Q: A tryptophan sits in a helix at this site, with a proline and small hydrophobic residues nearby. What are we working with?

A: The target is a DUF5615 domain-containing protein from the Terrabacteria group, and the binder is a 91-residue minibinder. All structures here are modelled, so every binding verdict is a prediction, not a measurement.

Q: Take this target sequence: MKLLLDEMWPPDIAVQLRRHGHDVDAVAARADFRTQPDPVVWAVAQHEARVIVTENVPDFRQMALEYQSQGRVHAGLIFTNNRRHPRHDRRTAGRLVTALLALLASTAVMTGREHWLD

The starting binder, our first template, is: MSKRKRRYRIFMFIFKASDLKDVNVKEFLKKLPTGKGLIVKLKNGITLQLVKINDNPPFVAVVVYDKKSNKSVKEAEEIAKKVLKKLAKKA

Predicted structure:
């Protein structure tokens, strides 16, 4: 499973996950993509076969539904909730790394699916 | 997802230069820096955003925004290819 962290997440989360041997990239670490609209982030994720990690449920779900209506299969979505993973809390990055490591260690298949990160 | 206001459709495509079988497109994509985007507005309520996403082989992401929600995915893909070829001729 390969991940792409949405622009809202600091790139050091991806660094930590890579230290544990996982293939993780971050939009925020790619300055040329950081300002791109969500449909471009979506297209990059599909091209690279990466599961998107994001808080933006409405926009990414719409793109997944458009794919499905077109008979296409997406790489998967991991949704986070600011209430459970508040971005202003300095501990959130570490909690997100821990939660994502647990998911990456699992046998979960994310293709065409949505997953809510606990 | 609200359907009470005018809703647009979004189509997202990735093209390899080789899949388009157009020498001008291949040369155009080689010259475009990775991450460089272009926005094209057409008269029929179609807007395209094109972004180069890889150098070797060169790939382009094309997002088609259909404000009138009257295009099929096949029509949107053909519009995307046609616009890409037109841009490559001007380059």
């Amino acid at each position: 499973m390969k991940l792409l962290l949405d622009e809202m997440w600091p790139p050091d989360i991806a660094v930590q996950l890579r230290r544990h041997g996982h293939d993780v990239d971050a939009v925020a670490a790619r300055a040329d993509f950081r300002t791109q609209p969500d449909p471009v982030v979506w297209a990059v994720a599909q091209h690279e076969a990466r599961v998107i990690v994001t808080e933006n449920v409405p926009d990414f779900r719409q793109m997944a539904l458009e794919y499905q209506s077109q008979g296409r299969v997406h790489a998967g979505l991991i949704f986070t909730n600011n209430r459970r993973h508040p971005r202003h809390d300095r501990r959130t990055a570490g909690r997100l790394v821990t939660a994502l490591l647990a998911l990456l260690a699992s046998t979960a298949v994310m293709t065409g699916r949505e997953h809510w990160l606990d | 997802m609200s359907k009470r206001k005018r809703r647009y459709r979004i189509f997202m495509f990735i093209f390899k230069a080789s899949d388009l079988k157009d020498v001008n497109v291949k040369e155009f994509l080689k010259k475009l820096p990775t991450g460089k985007g272009l926005i094209v507005k057409l008269k029929n309520g179609i807007t395209l955003q094109l972004v180069k996403i890889n150098d070797n082989p060169p790939f382009v992401a094309v997002v088609v925004y259909d404000k009138k929600s009257n295009k099929s995915v096949k029509e949107a893909e053909e519009i995307a290819k046609k616009v890409l070829k037109k841009l490559a001729k001007k380059a």

Each candidate alters the template, meaning the best binder so far. Val73, in the binder's second helix, rests against target Gln70. With p.Val73Ala, would the complex be more or less stable?

A: About equally stable, by prediction, so the template stays. Alanine still reaches Gln70, suggesting that valine's extra methyl groups add little.

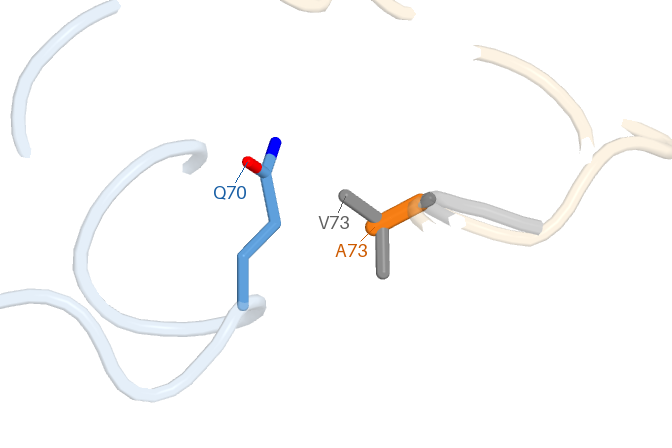
Replacement p.Val73Ala beside target Gln70, with the old side chain gray, the new orange and target residues blue. Dashes in these pictures mark polar contacts in a single prediction; the text counts only contacts that most of the models share.

Q: Ile10, on the first strand, grazes target Pro39, Gln62, Glu66 and Gln70. Should we expect p.Ile10Tyr to improve the binder?

A: No, expect a decline. Tyrosine meets target Pro39 and Met63, but binder Arg9 loses its hydrogen bond to target Ser69, and binder Met12 leaves target Tyr67. The ring may crowd its neighbors.

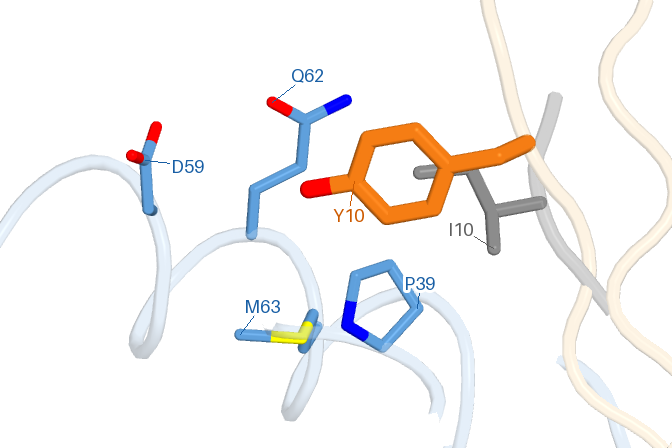
Replacement p.Ile10Tyr with target Pro39, Asp59, Gln62 and Met63.

Q: Loop residue Arg7 has no lasting contact, while first-strand Met12 lies against target Pro39, Trp42, Met63 and Tyr67, its backbone hydrogen-bonded to target Arg72. Do p.Arg7Gln and p.Met12Arg leave binding intact?

A: No, predicted binding is severely impaired, with no reliable placement. A charge in that hydrophobic patch is the likelier cause, though neither replacement is isolated.

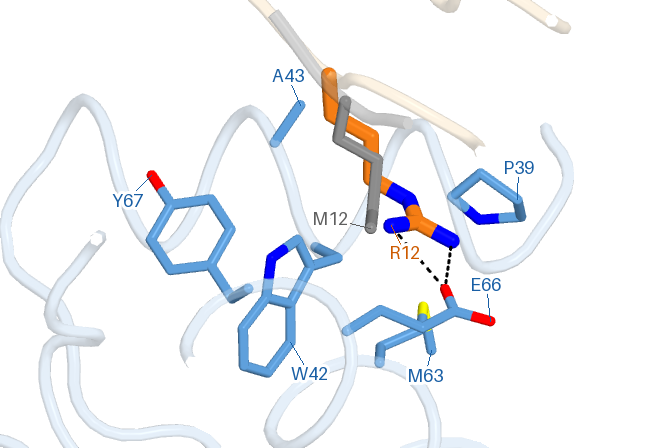
Replacement p.Met12Arg with target Pro39, Trp42, Ala43, Met63, Glu66 and Tyr67.

Q: First-strand Ile14 touches target Ala43 and His47, and Val73 touches target Gln70. Should p.Ile14Tyr with p.Val73Ser be avoided?

A: Yes, predicted binding drops sharply and the arrangement becomes uncertain. Tyrosine may be too bulky against the target's helix, but serine could contribute.

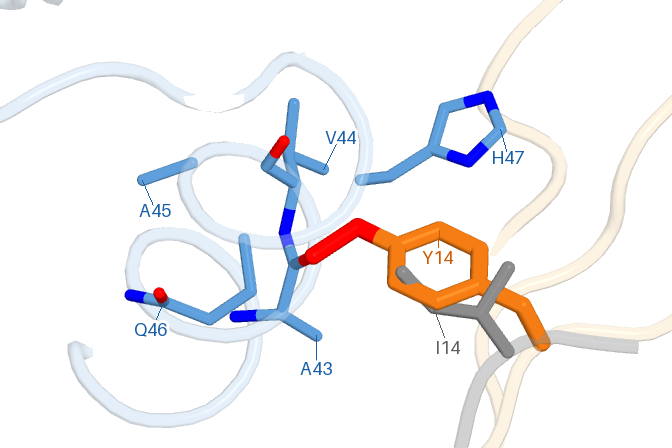
Replacement p.Ile14Tyr with target Ala43, Val44, Gln46 and His47.

Q: Gly35, on the second strand, brushes target Asp32 and Gln36. Would p.Gly35Arg count as affinity-maturing?

A: No, predicted affinity stays flat, and glycine remains. Arginine reaches target Ala31 and makes a backbone hydrogen bond to Gln36, without evident benefit.

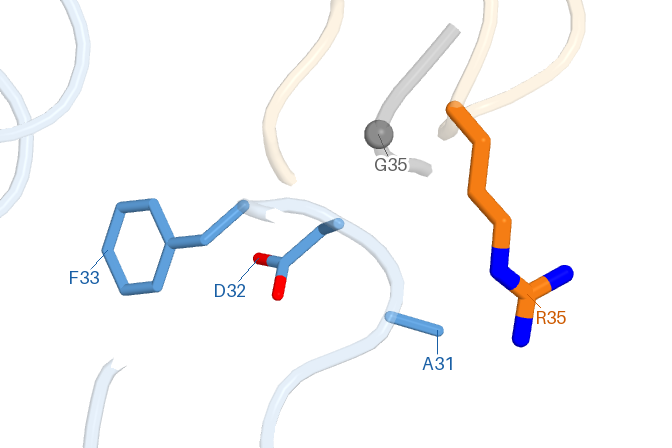
Replacement p.Gly35Arg with target Ala31, Asp32 and Phe33.

Q: First-strand Phe11 leans on target Gln70, and third-strand Val51 on target Gln36 and Val40. How would p.Phe11Leu with p.Val51Gln affect the complex's stability?

A: It is predicted to be far less stable, with no dependable docking. Losing the ring or putting a polar amide against Val40 could each be responsible.

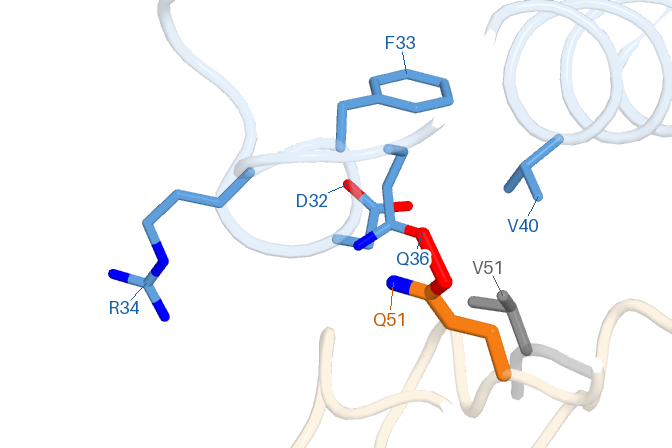
Replacement p.Val51Gln with target Asp32, Phe33, Gln36 and Val40.

Q: Arg9, on the first strand, forms a salt bridge with target Glu66 and a hydrogen bond to Ser69. Third-strand Ile53 touches target Val44. Should p.Arg9Lys with p.Ile53Pro help?

A: No, expect a decline. Proline meets target Phe33 and Val44, but lysine holds no steady contact. Its shorter reach may matter, or proline may distort the strand.

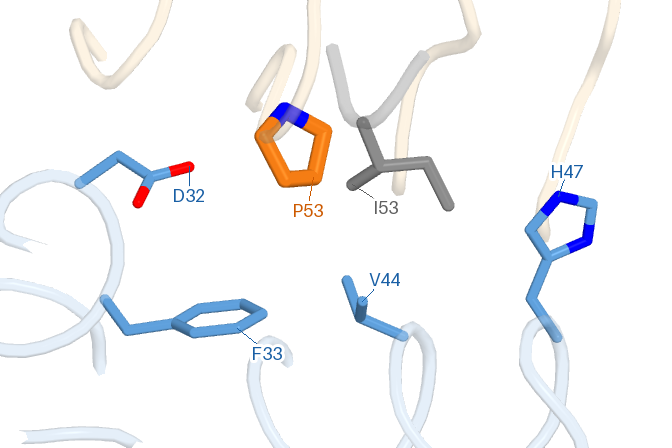
Replacement p.Ile53Pro with target Asp32, Phe33, Val44 and His47.

Q: Phe11 and Val73 both rest on target Gln70. Does binding survive p.Phe11Met with p.Val73Ile?

A: It is impaired in the prediction. Both new residues only skim Gln70, and the binder's contacts with target Ser69 and Tyr67 disappear. The original pair probably fits this edge better.

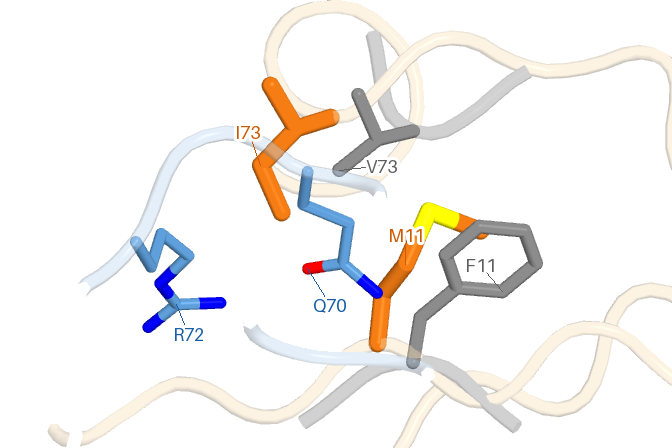
Replacements p.Phe11Met and p.Val73Ile with target Gln70 and Arg72.

Q: On the fourth strand, Phe59 meets target His47, and Val63 meets target Pro39 and Val40. Should we avoid p.Phe59Ile with p.Val63Asp?

A: Yes, predicted binding falls steeply, leaving no trustworthy pose. Burying a carboxylate against nonpolar residues is probably costly, and losing the ring may add to it.

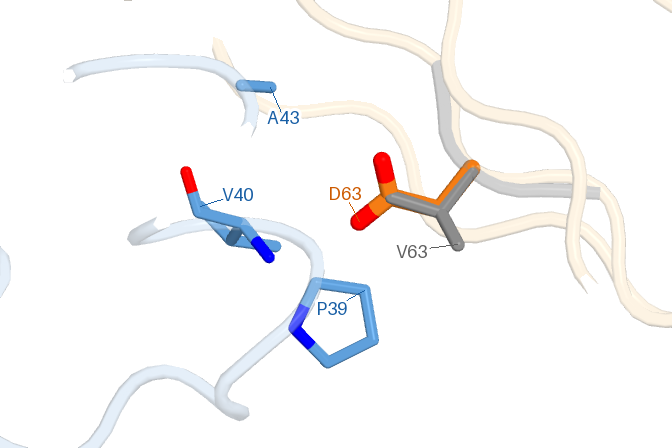
Replacement p.Val63Asp, overlaid on the template's pose, with target Pro39, Val40 and Ala43.

Q: Ala61, on that same strand, has no regular target contact. Would p.Ala61Leu mature affinity?

A: No, it erodes predicted affinity. Leucine reaches target Val40 and Ala43, but binder Met12, Ile14 and Val63 lose contacts with target Met63, Ala43 and Val40, respectively. It seems to wedge the surfaces apart.

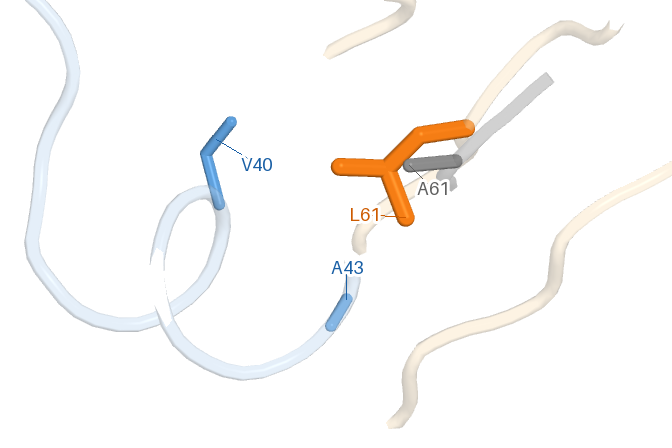
Replacement p.Ala61Leu with target Val40 and Ala43.

Q: Third-strand Gln49 lies against target Pro37. With p.Gln49Leu, is the complex more or less stable?

A: More stable, by prediction, and this candidate becomes the template. Leucine keeps the Pro37 contact, and binder Ile10 gains one with target Glu66. A hydrocarbon side chain probably suits the proline ring better than an amide does.

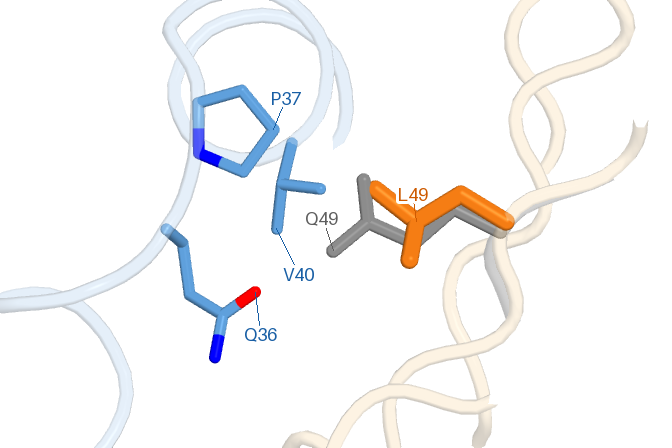
Replacement p.Gln49Leu with target Gln36, Pro37 and Val40.

Q: Ile10 now touches target Pro39 and Glu66, its backbone hydrogen-bonded to Gln70, while binder loop residue Thr34 grazes target Asp32. Should p.Ile10Val with p.Thr34Val bring improvement?

A: No, expect a decline. Val34 settles against Asp32, but Val10 only brushes its partners. Since tyrosine also fares poorly there, position 10 may need isoleucine's intermediate size.

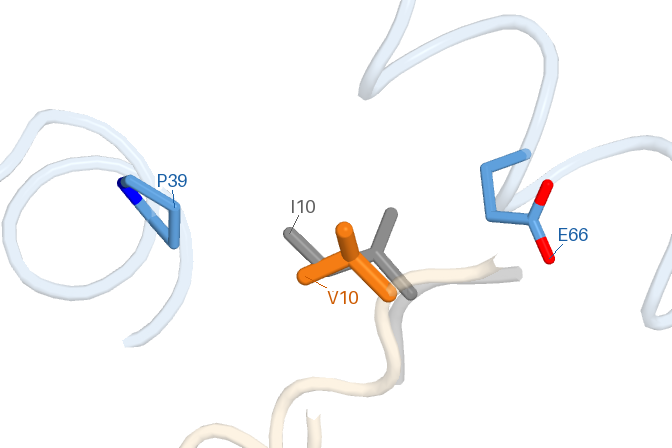
Replacement p.Ile10Val with target Pro39 and Glu66.

Q: Terminal Met1 has no steady partner, and Val73 still meets target Gln70. Do p.Met1Ser and p.Val73Pro preserve binding?

A: No, predicted binding suffers. Proline keeps Gln70, and binder Arg6 gains a salt bridge with target Asp59, but binder Ile10 loses target Glu66 and Gln70. Proline may disturb the binder's helix.

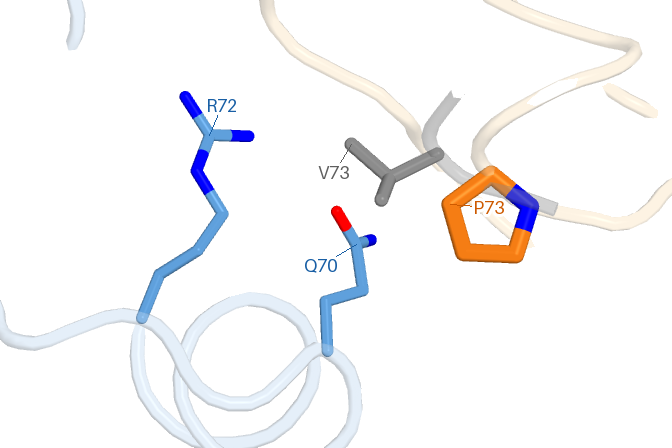
Replacement p.Val73Pro with target Gln70 and Arg72.

Q: Met12 spans target Pro39, Trp42, Met63 and Tyr67, with its backbone bond to Arg72. Third-strand Asn54 has no lasting contact. Should p.Met12Val with p.Asn54Ser be avoided?

A: No, the pair greatly boosts predicted binding and gives the new template. The binder shifts, with Val12 against target Pro39, Trp42 and Ala43, and Ser54 hydrogen-bonded to target His47. Binder Thr34 and Ile53 gain target Phe33, and Leu49 gains target Val40, while hydrogen bonds to target Ser69, Gln70 and Arg72 go. Smaller side chains may let the sheet sit closer, but the credit cannot be divided.

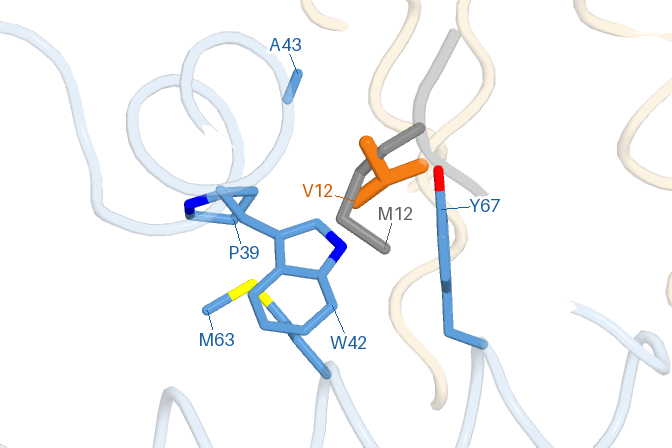
Replacement p.Met12Val with target Pro39, Trp42, Ala43, Met63 and Tyr67.

Q: Loop residue Arg4 has no steady target contact. Is p.Arg4Ile affinity-maturing?

A: No, predicted affinity is level, so the template stands. Isoleucine finds no partner either, presumably being too far away.

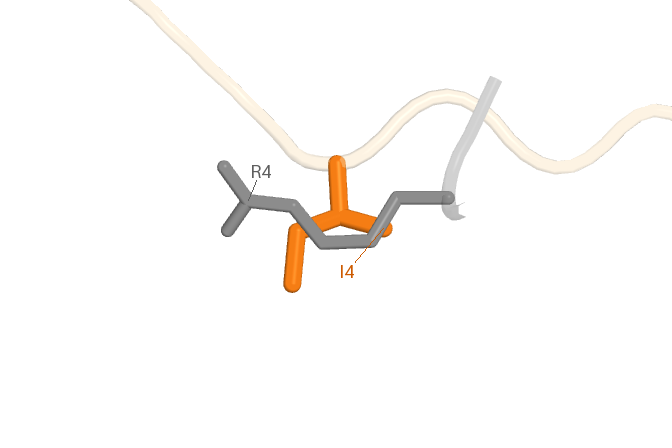
Replacement p.Arg4Ile, with the old binder overlaid on the new pose and no target residue close enough to draw.

Q: Ile14 now rests on target Ala43, which Ala61 just grazes. Would p.Ile14Met with p.Ala61Leu make the complex more or less stable?

A: Much less stable, in the model. Methionine moves to target His47 and leucine meets target Val40 and Ala43, while binder Val12, Thr34 and Val51 lose target Pro39, Phe33 and Val40. Leucine likely wedges again, and methionine may compound it.

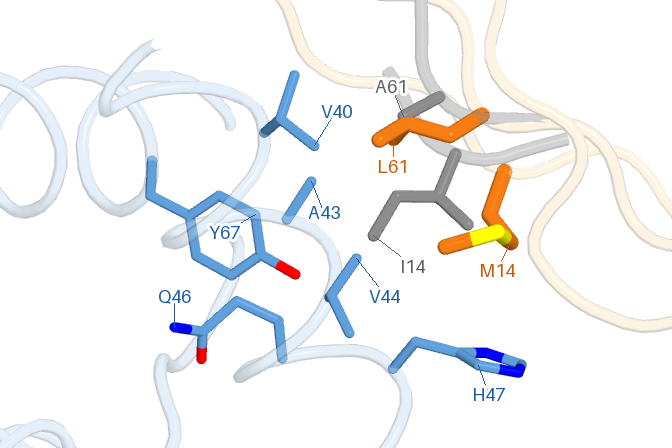
Replacements p.Ile14Met and p.Ala61Leu with target Val40, Ala43, Val44 and His47.

Q: Thr34 now touches target Phe33. Should we expect p.Thr34Val alone to help?

A: No, expect no meaningful change, and threonine stays. Similarly shaped valine keeps the contact, so the hydroxyl seems dispensable. This also hints that position 10 caused the decline when the two changed together, though the pose differed.

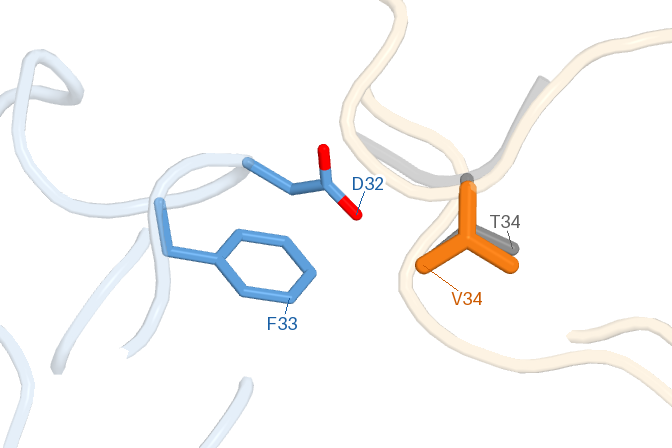
Replacement p.Thr34Val with target Asp32 and Phe33.

Q: Phe59 lies against target His47. Does p.Phe59Ser leave binding intact?

A: No, it impairs predicted binding. Serine hardly reaches His47, and binder Leu49 loses target Val40. The aromatic ring probably covers the histidine in a way serine cannot.

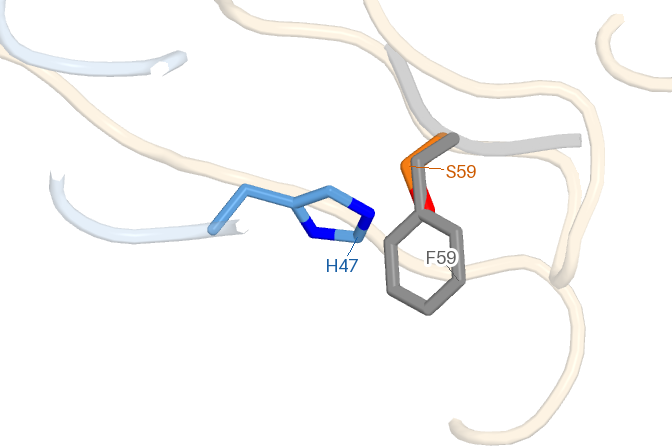
Replacement p.Phe59Ser with target His47.

Q: Third-strand Leu48 makes no steady target contact. Should p.Leu48Val be avoided?

A: Not necessarily; it is predicted to be neutral, and the template stays. Binder Tyr65 picks up target Pro39, but valine itself finds no partner, probably because it faces away.

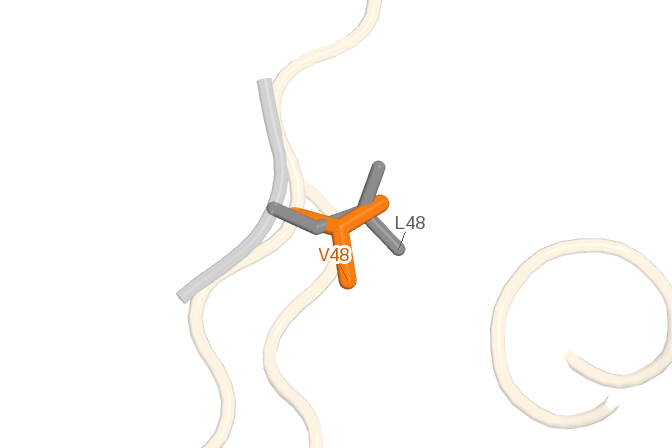
Replacement p.Leu48Val, with no target residue close enough to draw.

Q: Which design comes out best?

A: The one carrying p.Met12Val, p.Gln49Leu and p.Asn54Ser, with a confidently modelled interface and far better predicted binding than the start: MSKRKRRYRIFVFIFKASDLKDVNVKEFLKKLPTGKGLIVKLKNGITLLLVKISDNPPFVAVVVYDKKSNKSVKEAEEIAKKVLKKLAKKA

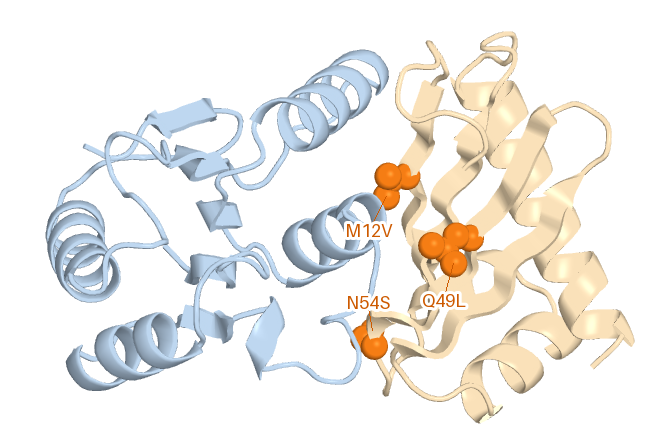
The final complex, with the target pale blue, the binder pale orange and side chains differing from the start as orange spheres.

Q: What does this target want from a binder?

A: The predictions favor a sheet of modest hydrophobic side chains over the target's Pro37, Pro39, Val40, Trp42, Ala43 and Val44. In the binder, that means valine at 12, 51 and 63, isoleucine at 10, 14 and 53, and leucine at 49, with a small alanine at 61. At the rim, they favor binder Phe59 and Ser54 against target His47, and binder Arg9 and Phe11 against target Glu66, although several of these preferences rest on paired replacements.

They disfavor extra bulk at 10 or 61 and, less certainly, charged or polar groups on the hydrophobic patch and proline at 53 or 73. A new contact counts for little if it displaces those around it.